Reshaping a Minibinder for the Copper Resistance Protein CopC

CopC is a bacterial copper-binding protein associated with copper resistance. The target here came from the Paracoccaceae, and its sequence may represent one domain of the protein.

Target sequence: MKIIITLVLTTLLASGASAHSKVNTTTPPNNSILANVPTQIEFGFANKIRLTKVEVSHDTNPAVAIEIGGQTGFEQMYTMPLQDFGDGSYFVRWRGLGMDGHAVQGEFSFEVN

Starting minibinder, 78 residues: SEEARRRFREIFERLRALREEMRRSGEPSEEQEEEWYDLQEIAHDILFDDLGFDFDFFNGEDGFNDLLFAYNFLRANQ

Computed backbone of the complex, before any changes:
């Protein structure tokens, strides 16, 4: 297991094409414009990530944490509810760990009008 | 803050001890693996949220080595 942990750490470092963003897809798509506030958001990661923190801010308001349900496992896909703040700009920031324990982060945004 | 630096030191020293325990046992238990990732999450949170480290401080190799680098940096700047 010590060797496996070391190998996992090395493997995750090999995907360093983007130093601090591992997300392949988001729902809503980054920079999209929607007619209605979505009831949930979704992350699709290139590698398994332990998602540890997700915050959303609406317009210029302070960020509000989104509760990450379930266990603290490593997954490629995450879905979580989004609070309805009304029309405006939504900014989502997230943080997590790769399977080698290194920190990763990213962000995406969408607008509702 | 001095409390945040002390908390980080304690978390990292536990992480280092856990690493040695896992090396000696050969195959880590599920509990050891959970603690391994929990400690790394806590340590990174202290660095980012309480000690003002930014993401660019790390080169993204692996969690233990990134945290060891921060540990040595903080000791050298006490």

The site lay on several strands of the target and their adjoining loops. It combined the basic residues Arg50, Lys53 and Arg95 with the hydrophobic Phe74 and Met99 and a stretch running from Asp100 to Gln105. The binder met this surface with its second helix, the following loop and the start of its third helix. All structures and binding effects described here were model predictions, and experiments might show otherwise. Each round of replacements was made on the current lead, the best design so far, and compared with it.

The first round changed the binder's Asp62 to Ser, removing a loop side chain that rested against the target's Asp100. Predicted binding was about the same. The serine only grazed target Asp100 and His102. Separating two acidic groups might have been expected to help, but this contact apparently mattered little, and the starting design remained the lead.

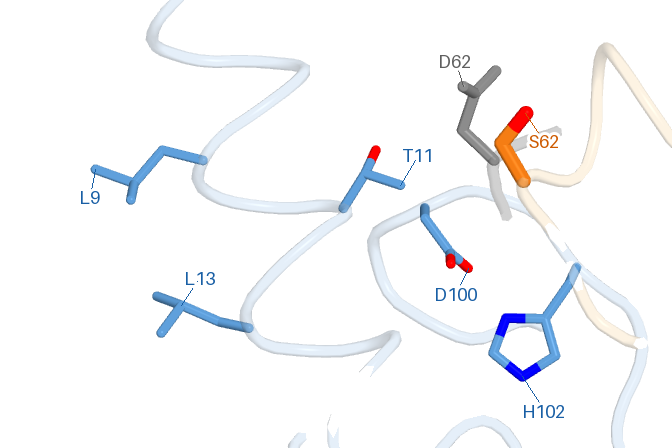
Asp62 to Ser, with target residues including Asp100 and His102; close-ups show the old side chain in gray, the new one in orange and the target's residues in blue. Here and below, any dashes link polar atoms that lie close in one sampled model; the text counts only contacts that most of the models share.

Round 2 changed the neighboring Glu61 to Arg. The glutamate had made only glancing contact with target Asp100. Reversing the charge left the predicted binding essentially unchanged, and the replacement was not kept. The arginine brushed target His102 and formed no salt bridge, which suggested that it was poorly placed to exploit the nearby acid.

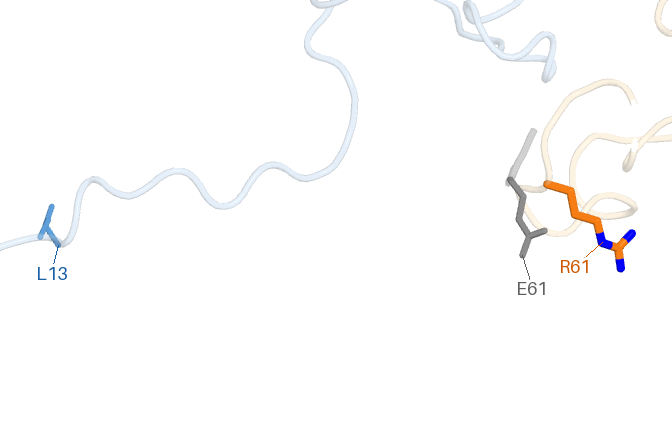
Glu61 to Arg, with target Leu13.

Round 3 combined Met22 to Phe with Arg23 to Thr in the binder's first helix, where neither original residue touched the target consistently. The variant was predicted to bind more weakly and was discarded. The new residues also lacked steady contacts, but the binder changed position and its Glu34 gained a hydrogen bond to target Thr72. These contacts did not explain the loss, nor could either replacement be singled out.

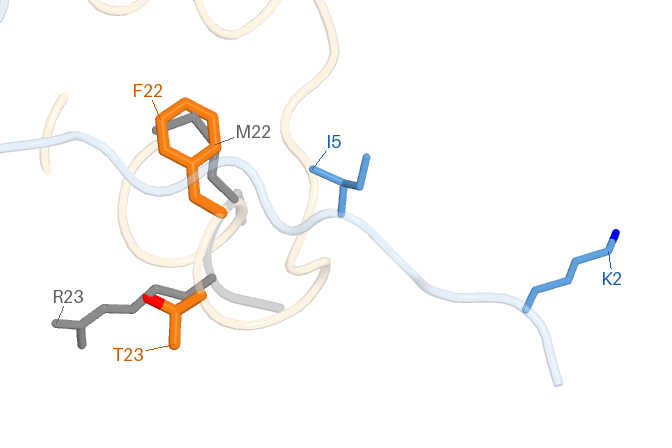
Met22 to Phe and Arg23 to Thr, with target Lys2 and Ile5.

In round 4, the binder's Phe55 was changed to Asn. From its loop, the phenyl ring had lain against target His20, Ala103, Val104 and Gln105. The model predicted about equally tight binding, so the lead stood. The binder settled differently, with the asparagine touching only Gln105. Despite its broad footprint, the ring seemed to be dispensable.

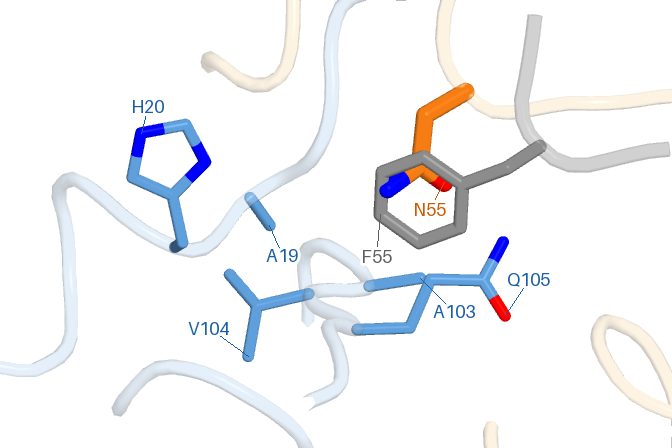
Phe55 to Asn, with target His20, Ala103, Val104 and Gln105.

Round 5 changed Phe55 to Tyr, adding a hydroxyl to the ring that lay along target His20 and Ala103 to Gln105. No clear difference in binding was predicted, and the lead kept phenylalanine. As the binder shifted, the tyrosine lost His20, retained the other contacts, and leaned against and hydrogen-bonded to target Arg95. An exposed hydrogen bond often yields little, because its partners could otherwise bond to water.

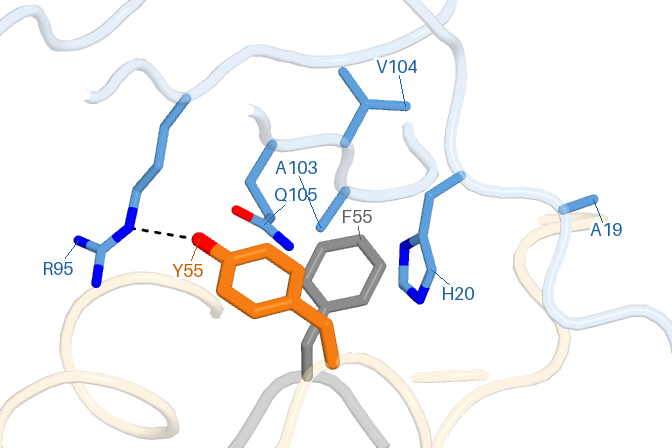
Phe55 to Tyr, with target His20, Arg95, Ala103, Val104 and Gln105.

Round 6 changed Phe48 to His in the binder's second helix, where the phenylalanine sat against target Arg95 and Ala103. This design was predicted to bind more weakly and was dropped. The histidine hydrogen-bonded to Arg95 but lost Ala103, the binder moved, and its Phe55 came away from target Val104. A polar ring was probably a poor substitute for a nonpolar surface beside the arginine's long side chain.

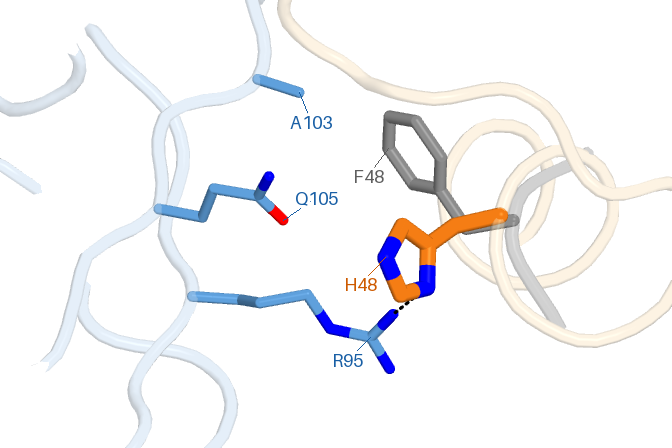
Phe48 to His, with target Arg95, Ala103 and Gln105.

In round 7, the binder's His44 was changed to Trp. One helical turn before Phe48, the histidine had touched target Ala103. The variant was predicted to bind more tightly and became the current lead. The tryptophan lay against both His102 and Ala103 and hydrogen-bonded to the backbone of target Gly101, while binder Tyr37 gained contact with target Leu97. The indole probably suited this spot because it offered a broad surface together with an NH group able to reach the target's main chain.

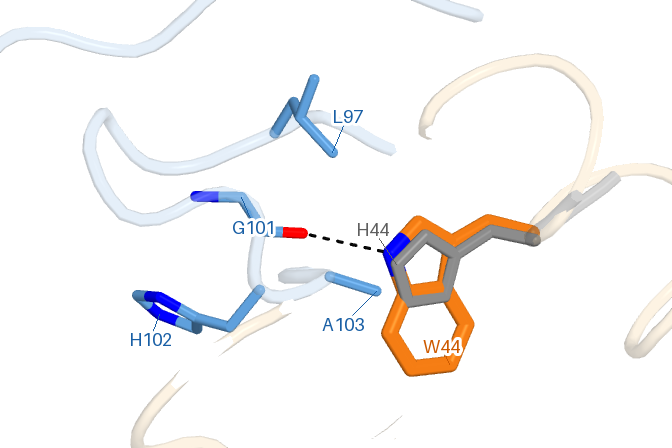
His44 to Trp, with target Leu97, Gly101, His102 and Ala103.

Round 8 changed Phe55 to Asp. In the current lead, the ring contacted target Arg95, Ala103, Val104 and Gln105. Predicted binding stayed about level, and the replacement was set aside. The aspartate touched and hydrogen-bonded to Gln105, which binder Phe48 now also reached. Even a charge was tolerated here, as might be expected of a position at the rim of an interface.

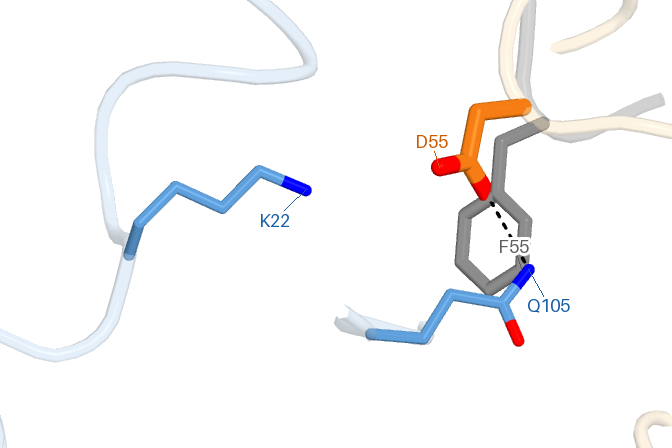
Phe55 to Asp, with target Lys22 and Gln105 and the old binder superimposed on the new pose.

Round 9 changed the binder's Asp45 to Asn, neutralizing a second-helix residue that formed a salt bridge with target Arg95. The design was predicted to bind about as tightly as the lead and did not displace it. The asparagine still hydrogen-bonded to Arg95. A neutral partner may have sufficed because binder Asp49 also supplied a negative charge near that arginine.

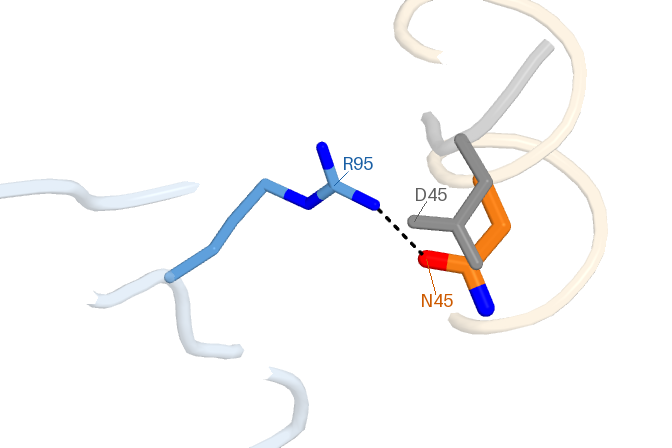
Asp45 to Asn, with target Arg95.

Round 10 paired Gln40 to Leu with Phe55 to Ile. The glutamine, in the binder's second helix, had touched target Leu97, and the phenylalanine had spanned Arg95 and Ala103 to Gln105. Together the replacements were predicted to make the binder hold more tightly, and both entered the current lead. Leu40 kept the Leu97 contact, Ile55 kept all but Arg95, and binder Tyr37 lost its packing against target Met99. Matching one leucine with another was a plausible source of the gain, especially given the tolerance of position 55, but neither replacement was tested alone.

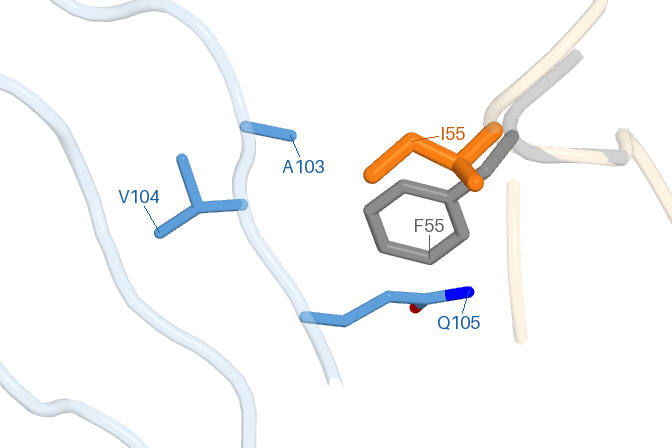
Phe55 to Ile, with target Ala103, Val104 and Gln105 and the old binder superimposed on the new pose.

Round 11 combined Glu34 to Gln with Asp62 to Ser. In the current lead, Glu34 of the second helix formed a salt bridge with target Arg50, while Asp62 grazed target Asp100 and His102. The pair made no appreciable difference to predicted binding and was not retained. The glutamine hydrogen-bonded to target Thr72, the serine kept the faint loop contacts, and binder Trp44 reached target Leu97. The lost bridge was perhaps expendable because binder Asp38 and Glu41 also paired with Arg50.

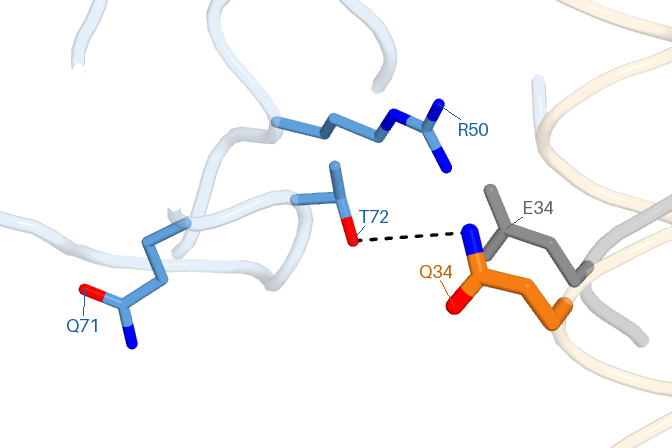
Glu34 to Gln, with target Arg50, Gln71 and Thr72.

Round 12 changed Glu34 to Val and Asp62 to Pro, again replacing the partner of target Arg50 and the loop residue beside Asp100 and His102. This variant was predicted to bind far more weakly, and the lead was unchanged. The valine made no lasting contact, while the proline lay against target Ala103 and formed a backbone hydrogen bond with it. The binder shifted, bringing its Tyr37 onto target Met99 and its Glu61 onto His102. However, Trp44 lost its Gly101 hydrogen bond and His102 contact, and Phe48 lost Ala103. Proline restricts the backbone and valine favors helices less than glutamate does, so either or both could have disturbed the fit.

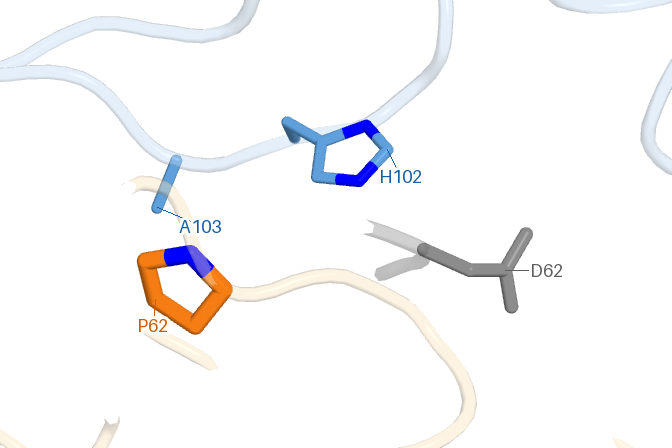
Asp62 to Pro, with target His102 and Ala103 and the old binder superimposed on the new pose.

In round 13, the binder's Phe48 was changed to Leu, removing the ring that covered target Arg95 and Ala103. Binding was predicted to be much as before, and the lead retained phenylalanine. The leucine touched Arg95 alone. Neither aromaticity nor contact with Ala103 therefore seemed essential, and the earlier result with histidine more likely reflected its polarity.

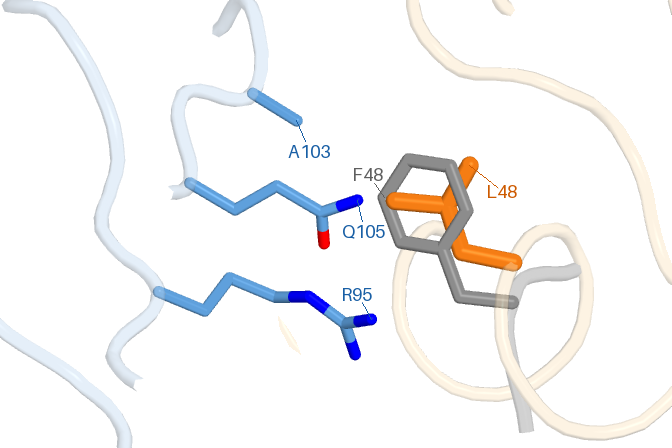
Phe48 to Leu, with target Arg95, Ala103 and Gln105.

Round 14 changed the binder's Leu40 to Lys, placing a positive charge where the leucine had met target Leu97. The model predicted that it would bind more weakly, and it was not adopted. The lysine left Leu97, touched target Gly101 and hydrogen-bonded to the backbone of Asp100. Binder Ile55 and Phe58 gained backbone hydrogen bonds to target His20, while binder Asp62 came close to the like-charged Asp100. The new polar bonds apparently failed to repay the lost hydrophobic contact and the possible repulsion.

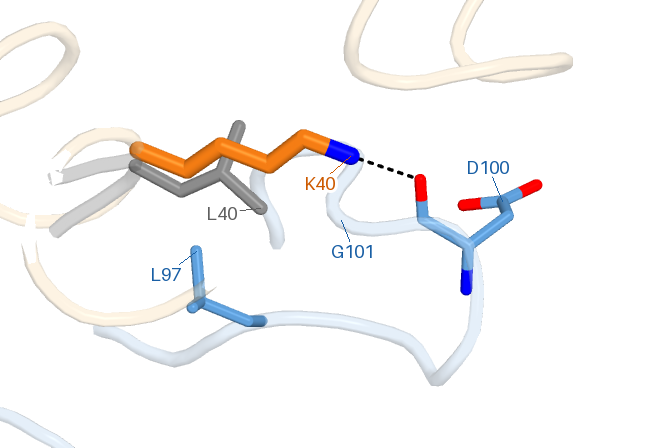
Leu40 to Lys, with target Leu97, Asp100 and Gly101.

Round 15 tested Asp62 to Ser alone in the current lead, where the aspartate lightly touched target Asp100 and His102. The prediction for binding hardly moved, so aspartate stayed. The serine made the same marginal contacts, supporting the view that this side chain contributed little.

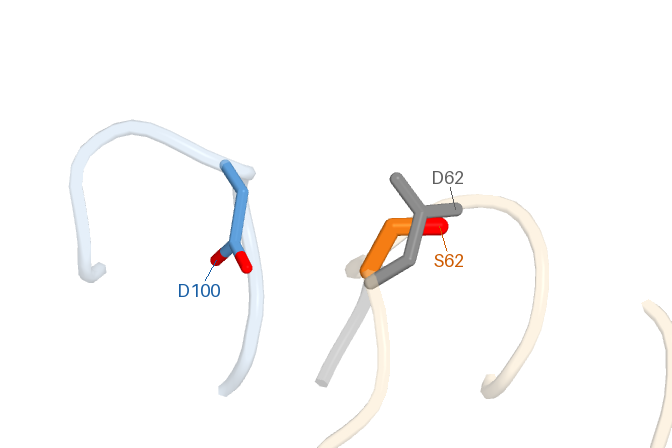
Asp62 to Ser, with target Asp100 and the old binder superimposed on the new pose.

Round 16 changed the binder's Phe48 to Glu, putting an acid in place of the ring against target Arg95 and Ala103. The resulting design was predicted to bind more weakly and went no further. The glutamate lay against Arg95 without forming a salt bridge, and binder Trp44 gained contact with target Leu97. Since leucine had made the same Arg95 contact without penalty, the likely cost was a polar group in a spot suited to hydrocarbon.

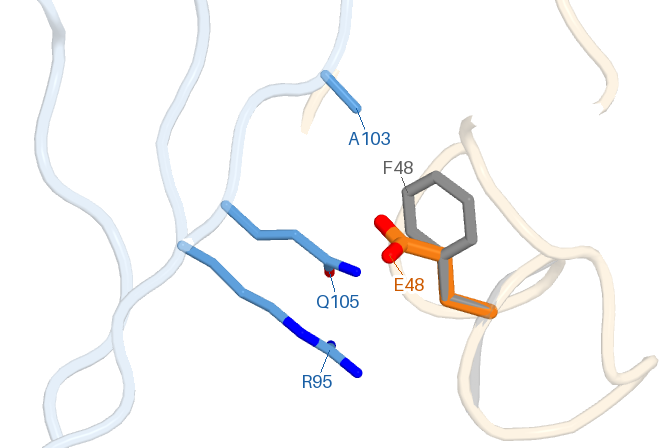
Phe48 to Glu, with target Arg95, Ala103 and Gln105 and the old binder superimposed on the new pose.

Round 17 tested Glu34 to Gln alone, removing the charge that paired with target Arg50. It was predicted to bind about as well as the lead, which remained in place. The glutamine only skimmed target Arg50 and Thr72, the binder moved, and its Trp44 lost contact with target His102. This salt bridge was apparently not required.

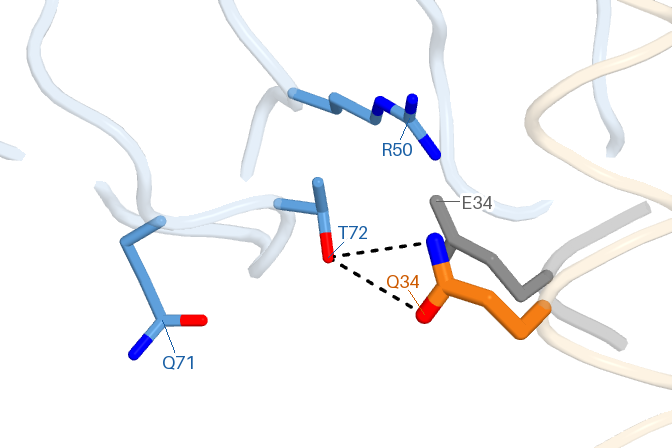
Glu34 to Gln, with target Arg50, Gln71 and Thr72.

Round 18 changed the binder's Leu40 to Glu, introducing a negative charge at the contact with target Leu97. The variant was predicted to bind much more weakly and was rejected. Like lysine, the glutamate abandoned Leu97 for Gly101, and binder Ile55 and Phe58 gained backbone hydrogen bonds to target His20. Losses with both charges pointed to a preference for a nonpolar residue. Glutamate may have fared especially poorly because it lacked lysine's hydrogen bond and brought an acid toward target Asp100.

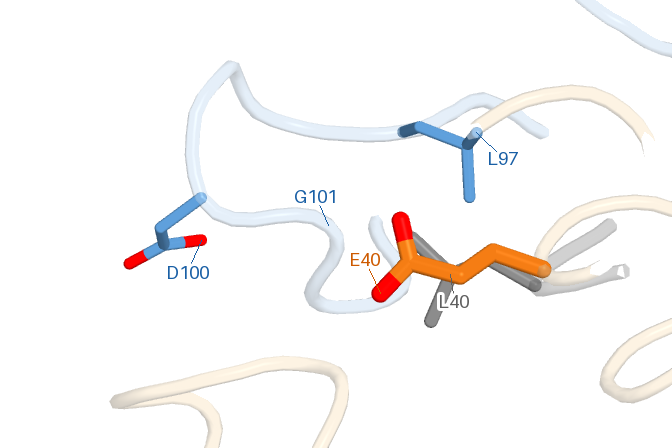
Leu40 to Glu, with target Leu97, Asp100 and Gly101.

The best design was the lead from round 10, carrying Gln40 to Leu, His44 to Trp and Phe55 to Ile. It was predicted to bind more tightly than the starting design, with a confidently modelled interface.

Final sequence: SEEARRRFREIFERLRALREEMRRSGEPSEEQEEEWYDLLEIAWDILFDDLGFDIDFFNGEDGFNDLLFAYNFLRANQ

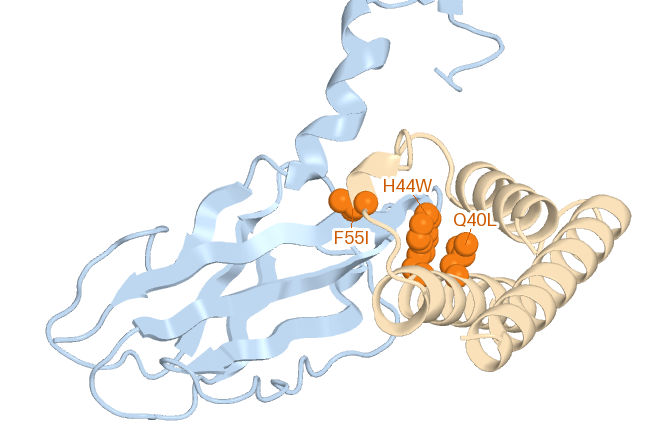
The final complex, with the target in pale blue, the binder in pale orange and the side chains that differ from the start as orange spheres.

Against this target, the predictions favored a largely nonpolar stripe along the binder's second helix. It comprised leucine at position 40 against target Leu97, tryptophan at 44 along Gly101 to Ala103, and phenylalanine or leucine at 48 beside Arg95. The tryptophan was the only improvement traced to a single replacement. Binder Tyr37 extended the stripe toward target Arg50, Phe74 and Leu97 and hydrogen-bonded to the Met99 backbone, while binder Gly63 made a backbone bond with Asp100, although neither position was varied.

Acidic binder residues bordered this stripe, with Glu34, Asp38 and Glu41 facing target Arg50, Asp45 facing Arg95, and Asp49 facing Lys53 and Arg95. Neutral amides served about as well at 34 or 45, and the other acids were untested. Loop position 55 accepted varied side chains, while 61 tolerated arginine and 62 serine. The predictions argued against either charge at 40, histidine or glutamate at 48, valine at 34 combined with proline at 62, and phenylalanine at 22 combined with threonine at 23. Overall, they favored keeping the nonpolar contacts of the helix over trading them for new polar ones.